# Fitting an antibody to a nitrogen fixation protein

How does an antibody grip a surface that is charged in one place and greasy in the next? That was the problem posed by nitrogen fixation nifHD region glnB-like protein 1 from Methanococcus maripaludis. The site combined a helix rich in carboxylates, which are costly to strip of water, with nonpolar side chains that prefer burial.

Our target: MKMIRAVVRPSKAEEVVDALAESGCLALTKMDVIGRGKQKGIKIDQIYYDELPKTMLMLVVEDDTAENVIELITKTAYTGSFGYGKIFVSPVDEAYTVRTRSCGL

Our starting antibody Fv: VH: EVQLVQSGAEVKKPGESLKISCKGSGYSSTSLRIGWVRQMPGKGLEWMGYIYIGTSTTRYSEKFKVQVTISADKSISTAYLQWSSLKASDTAMYYCARGTRDGETGTLNFVWGQGTLVTVSS VL: DIVMTQTPLSLSVTPGQPASISCRSSQSVEKFFGATQFHWYLQKPGQSPQLLIYEASNRASGVPDRFSGSGSGTDFTLKISRVEAEDVGVYYCMQLDYLLWTFGQGTKVEIK

Modelled complex:
């Protein structure tokens, strides 16, 4: 299993959630985060900001699905718009469903 | 209940402009993605593209990318399909559609508008 | 570009007899979260298309159990175990390739 953490612009988060839902993803976690990327900060009203609001979408998928999910997120979040987003992929050894106490997805 | 209601039938001459609409209702989300589908007389279904009404983010089928413009007005939950200069070959039924899922069961449904017949003849 | 090829393009069926429609994709149909990105629609005469089978094998809401779908990869089949008069229309297969839709040519089903 793989964990996918997609950091996207807040304006793109609902489009990605909608795309994932139509494709069959009903389970994900959405988190409001503050990010600092490789870009330089912005200056607003004489105040320098180098941290920007982002949305993190977190989901766990089977290994053979991970590349397809990454591609769907990329095509939805980064096509035709500006955004310095990242998708982090990490292994997940085990996942447990609390209601059923079952192991796996 | 999600519904898509399309504008009425149109009769036009070649070279005229046209804008047809698809209004969504009965949904709880502002992130509404509406697809457009053409059906020429006696022919099959052809996907034209989609729009996210809330952001106006669009994707086109390559066949239709230069033939039509897809737009939206989020204040009235309406998607549009428009031509700057109609041709006789634009005569067709035009549908709008979107997929929805039941949040409890995961059941997929598709909601289709009733269709807008566009007739272009001299 | 993805091409979806339906066979046959037309069927004339005696009421009560089975029918089978095949759809072949020029590329393997994507699968997300156990969901094959492939659907079947029926367009009855004078109506908008309606979903019959979603994700290759699941019946849509209100669809009778005489309809069934199967297949994976590039080859998909819709079966009607016992054709009824209300089943007349054009059947379309459709896939999603990262939200891009591609339809088959359609299969017209008529009653003898």
């Amino acid at each position: 299993m793989k964990m996918i953490r997609a950091v996207v612009r807040p304006s793109k988060a609902e489009e990605v959630v909608d795309a994932l839902a139509e494709s069959g993803c009903l389970a994900l976690t959405k988190m409001d985060v503050i990010g600092r990327g490789k870009q330089k900060g912005i200056k607003i009203d004489q105040i320098y900001y180098d941290e920007l609001p982002k949305t993190m979408l977190m989901l766990v998928v089977e290994d053979d699905t991970a590349e397809n999910v990454i591609e769907l997120i990329t095509k939805t979040a980064y096509t035709g718009s500006f955004g310095y987003g990242k998708i982090f992929v990490s292994p997940v050894d085990e996942a447990y469903t609390v209601r059923t106490r079952s192991c796996g997805l | 209940e999600v519904q898509l209601v399309q504008s009425g039938a149109e009769v036009k001459k070649p070279g005229e402009s046209l804008k047809i609409s698809c209004k969504g209702s009965g949904y709880s989300s502002t992130s509404l993605r509406i697809g457009w589908v053409r059906q020429m007389p006696g022919k099959g279904l052809e996907w034209m593209g989609y729009i996210y009404i809330g952001t106006s983010t669009t994707r086109y089928s390559e066949k239709f990318k230069v033939q039509v413009t897809i737009s939206a007005d989020k204040s009235i939950s309406t998607a549009y399909l428009q031509w700057s200069s109609l041709k006789a070959s634009d005569t067709a039924m035009y549908y709008c559609a979107r997929g929805t899922r039941d949040g409890e069961t995961g059941t997929l449904n598709f909601v289709w508008g009733q269709g807008t017949l566009v007739t272009v003849s001299s | 570009d993805i091409v979806m090829t339906q066979t046959p393009l037309s069927l004339s069926v005696t009421p009560g007899q089975p029918a089978s429609i095949s759809c072949r994709s020029s590329q393997s149909v994507e699968k997300f979260f156990g969901a094959t990105q492939f659907h079947w629609y029926l367009q009855k005469p004078g109506q908008s298309p309606q979903l019959l089978i979603y994700e290759a094998s699941n019946r849509a809401s209100g669809v009778p159990d005489r309809f069934s779908g199967s297949g994976s990869g590039t080859d998909f089949t819709l079966k009607i175990s016992r054709v009824e008069a209300e089943d007349v229309g054009v059947y379309y297969c459709m896939q999603l390739d990262y939200l891009l839709w591609t339809f088959g040519q359609g299969t017209k089903v008529e009653i003898k």

Every structure and every effect on binding here came from a computational model, and none was measured. Numbering runs sequentially along each chain. Antibody residues carry the label VH or VL, and all others belong to the target. Each candidate was built on, and compared with, the best design so far, the incumbent.

## 1. VL position 32

We begin with isoleucine in place of VL Phe32. Predicted affinity increased greatly, and this became the incumbent. The ring had lain against Ser23, Asn68, Val69 and Leu72; isoleucine kept only Ser23 and Val69. Next door, however, VL Phe33 gained a backbone hydrogen bond to Thr65, so perhaps the smaller side chain let the loop settle better.

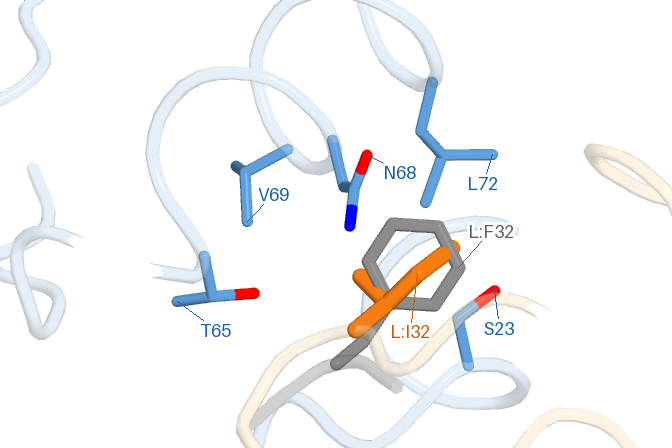
Isoleucine (orange) in place of VL Phe32 (gray), with target Ser23, Asn68, Val69 and Leu72 (blue). Dashes in these pictures mark polar contacts in a single prediction; the description keeps to bonds found in a majority of the models.

## 2. VH positions 57 and 99

Histidine in place of VH Thr57, with asparagine in place of VH Gly99, was disfavored by the calculation. Threonine had hydrogen-bonded to Lys12 and Glu15, whereas histidine reached only Glu15. Asparagine added a bond to Glu22, but VL Glu30 lost its bond to Asn68. Either mutation could have been responsible.

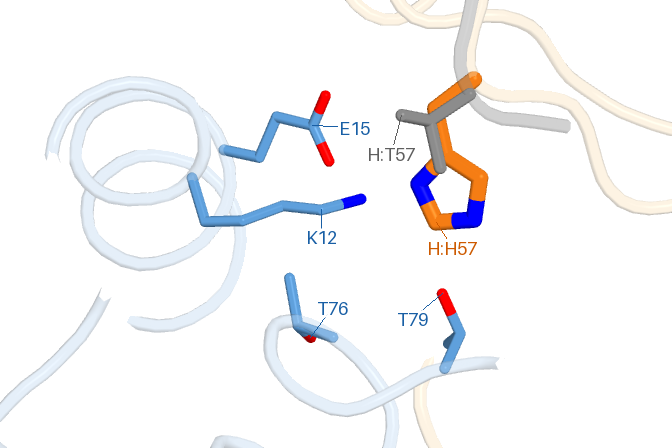
Histidine in place of VH Thr57, near target Lys12 and Glu15.

## 3. VL positions 30 and 101

Glutamine in place of VL Glu30 and asparagine in place of VL Trp101 left predicted affinity about level, so the incumbent stayed. The glutamate's hydrogen bond to Asn68 disappeared, as did the tryptophan's glancing contact with Glu22. Neither seemed essential, though new VH contacts with Asp18 may have compensated.

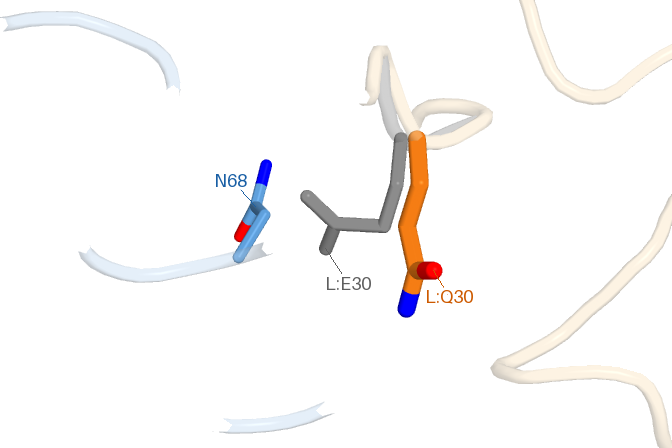
Glutamine in place of VL Glu30, with target Asn68.

## 4. VL positions 32 and 55

Next came histidine in place of VL Ile32 and asparagine in place of VL Glu55. The predicted effect was strongly negative. Histidine touched Asn68 instead of Val69, plausibly a poor trade of nonpolar packing for a polar ring. Asparagine also gave up faint contacts with Glu22 and Ser23, so the cause remained uncertain.

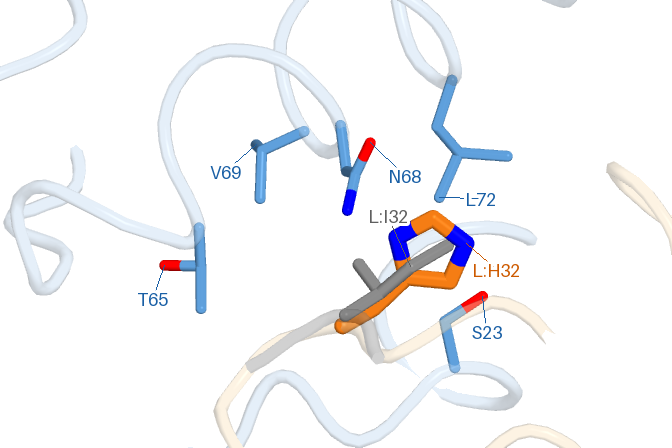
Histidine in place of VL Ile32, among target Ser23, Asn68 and Val69.

## 5. VH positions 32 and 57

With lysine in place of VH Leu32 and serine in place of VH Thr57, the predicted effect was neutral, and neither was kept. Serine preserved the hydrogen bonds to Lys12 and Glu15, as a hydroxyl might. Lysine formed a salt bridge to Asp18 where leucine had made no lasting contact, but VH Arg33 lost its own, perhaps cancelling the benefit.

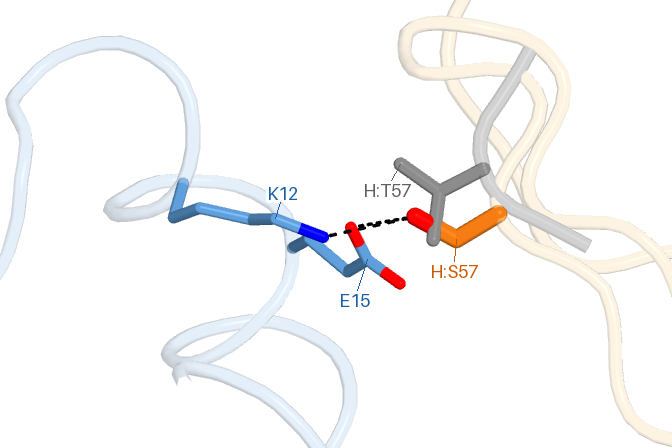
Serine in place of VH Thr57, beside target Lys12 and Glu15.

## 6. VH position 55

Serine in place of VH Thr55 made little difference to predicted binding, and the incumbent stood. The hydrogen bond to Glu15 survived while the packing against it went, suggesting that threonine's methyl group contributed little.

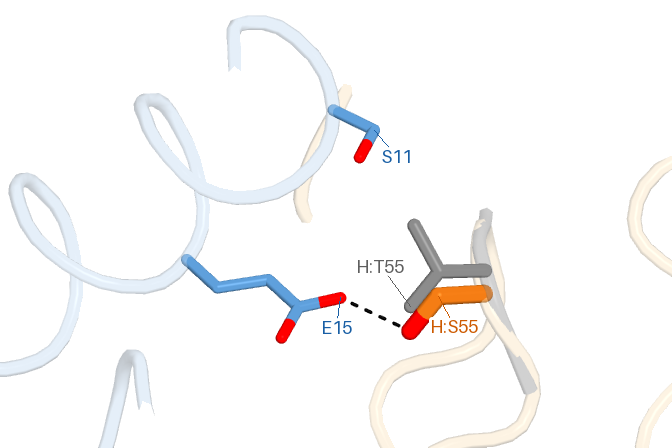
Serine in place of VH Thr55, with target Ser11 and Glu15.

## 7. VH position 99 and VL position 98

Histidine in place of VH Gly99, together with glutamate in place of VL Tyr98, was predicted to diminish binding sharply. The model could not place this antibody reliably, leaving no new contacts to interpret. Tyrosine had hydrogen-bonded to Asn68 and rested on Glu71, Leu72 and Lys75. Losing that ring, putting a carboxylate near Glu71, or crowding the glycine's position could each have hurt.

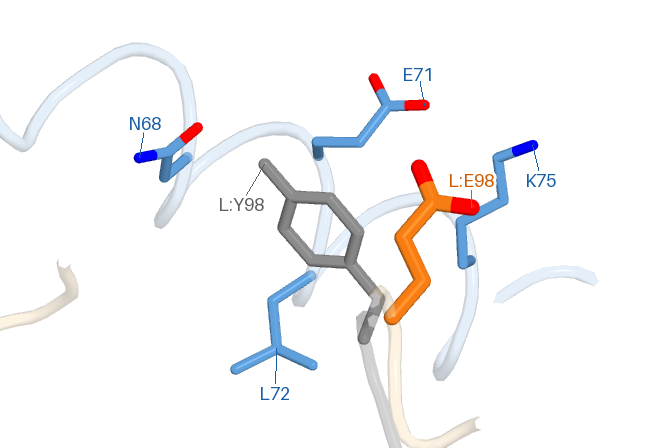
Glutamate in place of VL Tyr98, with target Asn68, Glu71, Leu72 and Lys75.

## 8. VH position 31 and VL position 35

This candidate carried lysine in place of both VH Ser31 and VL Ala35. It was expected to be a stronger binder and became the incumbent. Serine had simply touched Glu14; VH Lys31 added a salt bridge to Asp18, a natural match for the acidic helix, although VH Arg33 and VH Arg98 lost theirs. VL Lys35 lay against Gly24, where alanine had only grazed Ser23. The two contributions could not be separated.

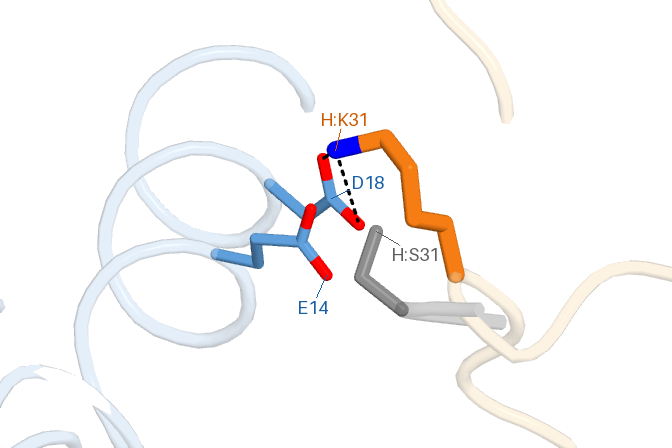
Lysine in place of VH Ser31, near target Glu14 and Asp18.

## 9. VL positions 30 and 31

With leucine in place of VL Glu30 and glutamine in place of VL Lys31, predicted affinity increased slightly, and both were carried forward. Leucine packed against Asn68, to which glutamate had hydrogen-bonded. Glutamine made a backbone hydrogen bond to that residue, which lysine had scarcely reached. The loop thus seemed to gain packing while retaining a polar link.

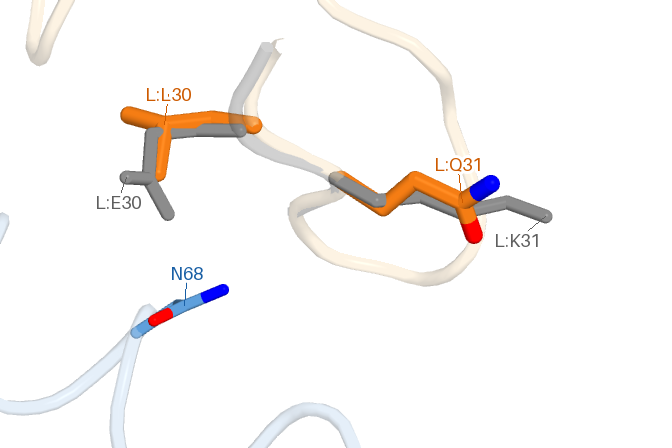
Leucine in place of VL Glu30 and glutamine in place of VL Lys31, beside target Asn68.

## 10. VH position 55 and VL position 31

The calculation was indifferent to serine in place of VH Thr55 combined with lysine in place of VL Gln31, so the incumbent remained. Serine still bonded to Glu15, and lysine kept the backbone bond to Asn68, which evidently did not require glutamine.

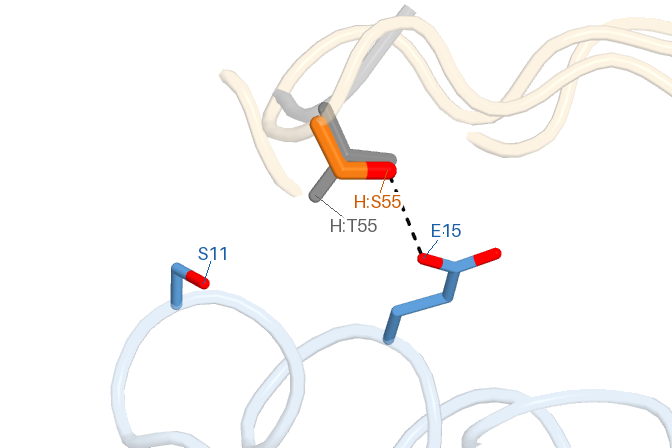
Serine in place of VH Thr55, near target Ser11 and Glu15.

## 11. VH position 55

On its own, serine in place of VH Thr55 again left predicted affinity essentially unchanged and was not adopted. As before, it lost packing on Glu15 but held the hydrogen bond. Either small alcohol seemed adequate.

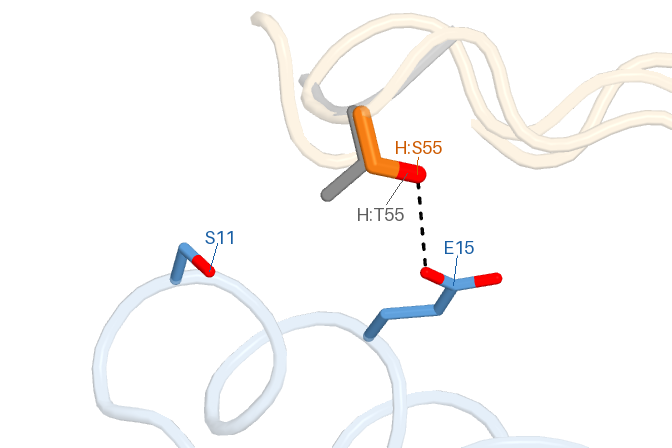
Serine in place of VH Thr55, alongside target Ser11 and Glu15.

## 12. VL position 99

Valine in place of VL Leu99 had no clear predicted effect, and leucine stayed. The shorter side chain retained Ala19 but no longer reached Leu72, suggesting some latitude in size here.

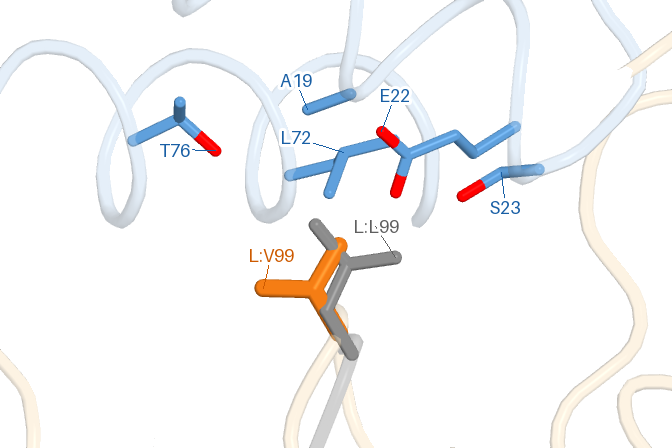
Valine in place of VL Leu99, with target Ala19 and Leu72.

## 13. VL position 31

The candidate with serine in place of VL Gln31 was expected to be a far weaker binder. Glutamine had made a backbone bond to Asn68; with serine, no dependable binding arrangement emerged. The contacts did not explain this, since lysine had kept that bond. Possibly the loop needed a longer side chain to hold its shape.

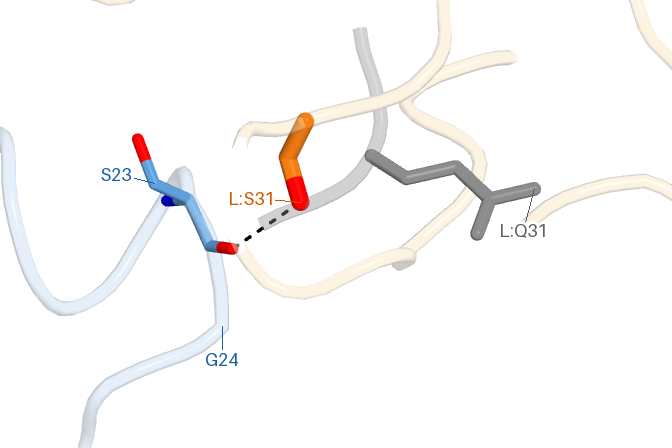
Serine in place of VL Gln31, with the earlier antibody overlaid on the new pose and target Ser23 and Gly24 drawn.

## 14. VH position 31 and VL position 32

Given asparagine in place of VH Lys31 and valine in place of VL Ile32, predicted affinity decreased. In the incumbent, lysine formed salt bridges with both Glu14 and Asp18; asparagine merely brushed Glu14 and Glu15, though VH Arg33 and VH Arg98 regained Asp18. Valine held Ser23 and Val69 but lost Leu72. The missing charge, the reduced packing or both may have mattered.

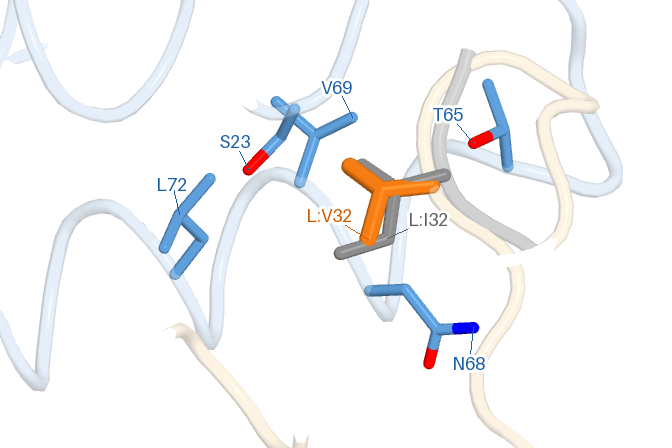
Valine in place of VL Ile32, among target Ser23, Val69 and Leu72.

## 15. VL position 100

Glutamate in place of VL Leu100 was neither favored nor disfavored by the calculation, and was not retained. Neither side chain made lasting contact with the target, probably explaining why such different chemistry was tolerated.

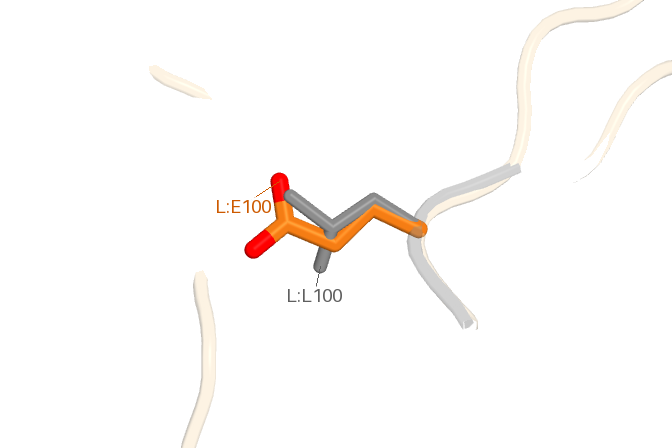
Glutamate in place of VL Leu100, with no target residue near enough to draw.

## What the target asked of a binder

The best design overall was candidate 9, carrying VH Lys31, VL Leu30, VL Gln31, VL Ile32 and VL Lys35. Its interface was modelled with confidence, and it was expected to be a far stronger binder than the start.

Its sequence: VH: EVQLVQSGAEVKKPGESLKISCKGSGYSSTKLRIGWVRQMPGKGLEWMGYIYIGTSTTRYSEKFKVQVTISADKSISTAYLQWSSLKASDTAMYYCARGTRDGETGTLNFVWGQGTLVTVSS VL: DIVMTQTPLSLSVTPGQPASISCRSSQSVLQIFGKTQFHWYLQKPGQSPQLLIYEASNRASGVPDRFSGSGSGTDFTLKISRVEAEDVGVYYCMQLDYLLWTFGQGTKVEIK

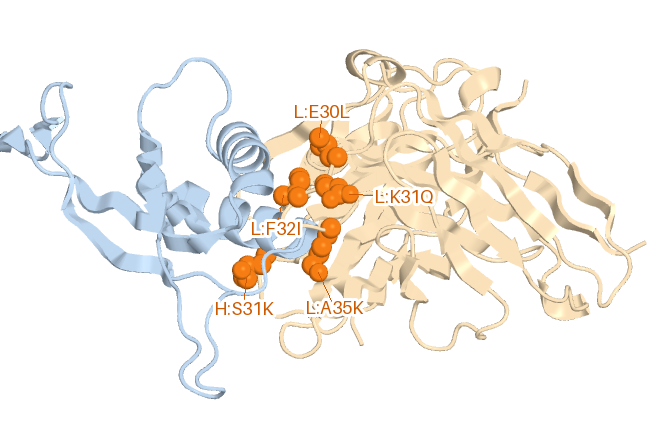
The final complex, with the target pale blue, the antibody pale orange and side chains differing from the start as orange spheres.

Along the acidic helix, the predictions favored positive charges and hydroxyls. VH Lys31 paired with Glu14 and Asp18, VH Arg33 with Glu22, and VH Tyr52 bonded to Asp18. Threonine or serine at VH positions 55 and 57 served Glu15, while VH Arg101 and VL Gln37 held the target's backbone.

On the nonpolar patch, they favored isoleucine over phenylalanine at VL position 32, the clearest single improvement. Beside it, VL Phe33 lay against Leu20, Cys25, Leu59, Val61 and Val69, although it was never varied. VL Tyr98 covered the helix around Leu72, VL Leu30 met Asn68, VL Lys35 met Gly24, and leucine or valine suited VL position 99.

Finally, the predictions argued against serine at VL position 31, where glutamine or lysine served. Less certainly, because these mutations came in pairs, they discouraged histidine or valine at VL position 32, glutamate at VL position 98, histidine at VH position 57, enlarging VH Gly99, and removing the charge of VH Lys31.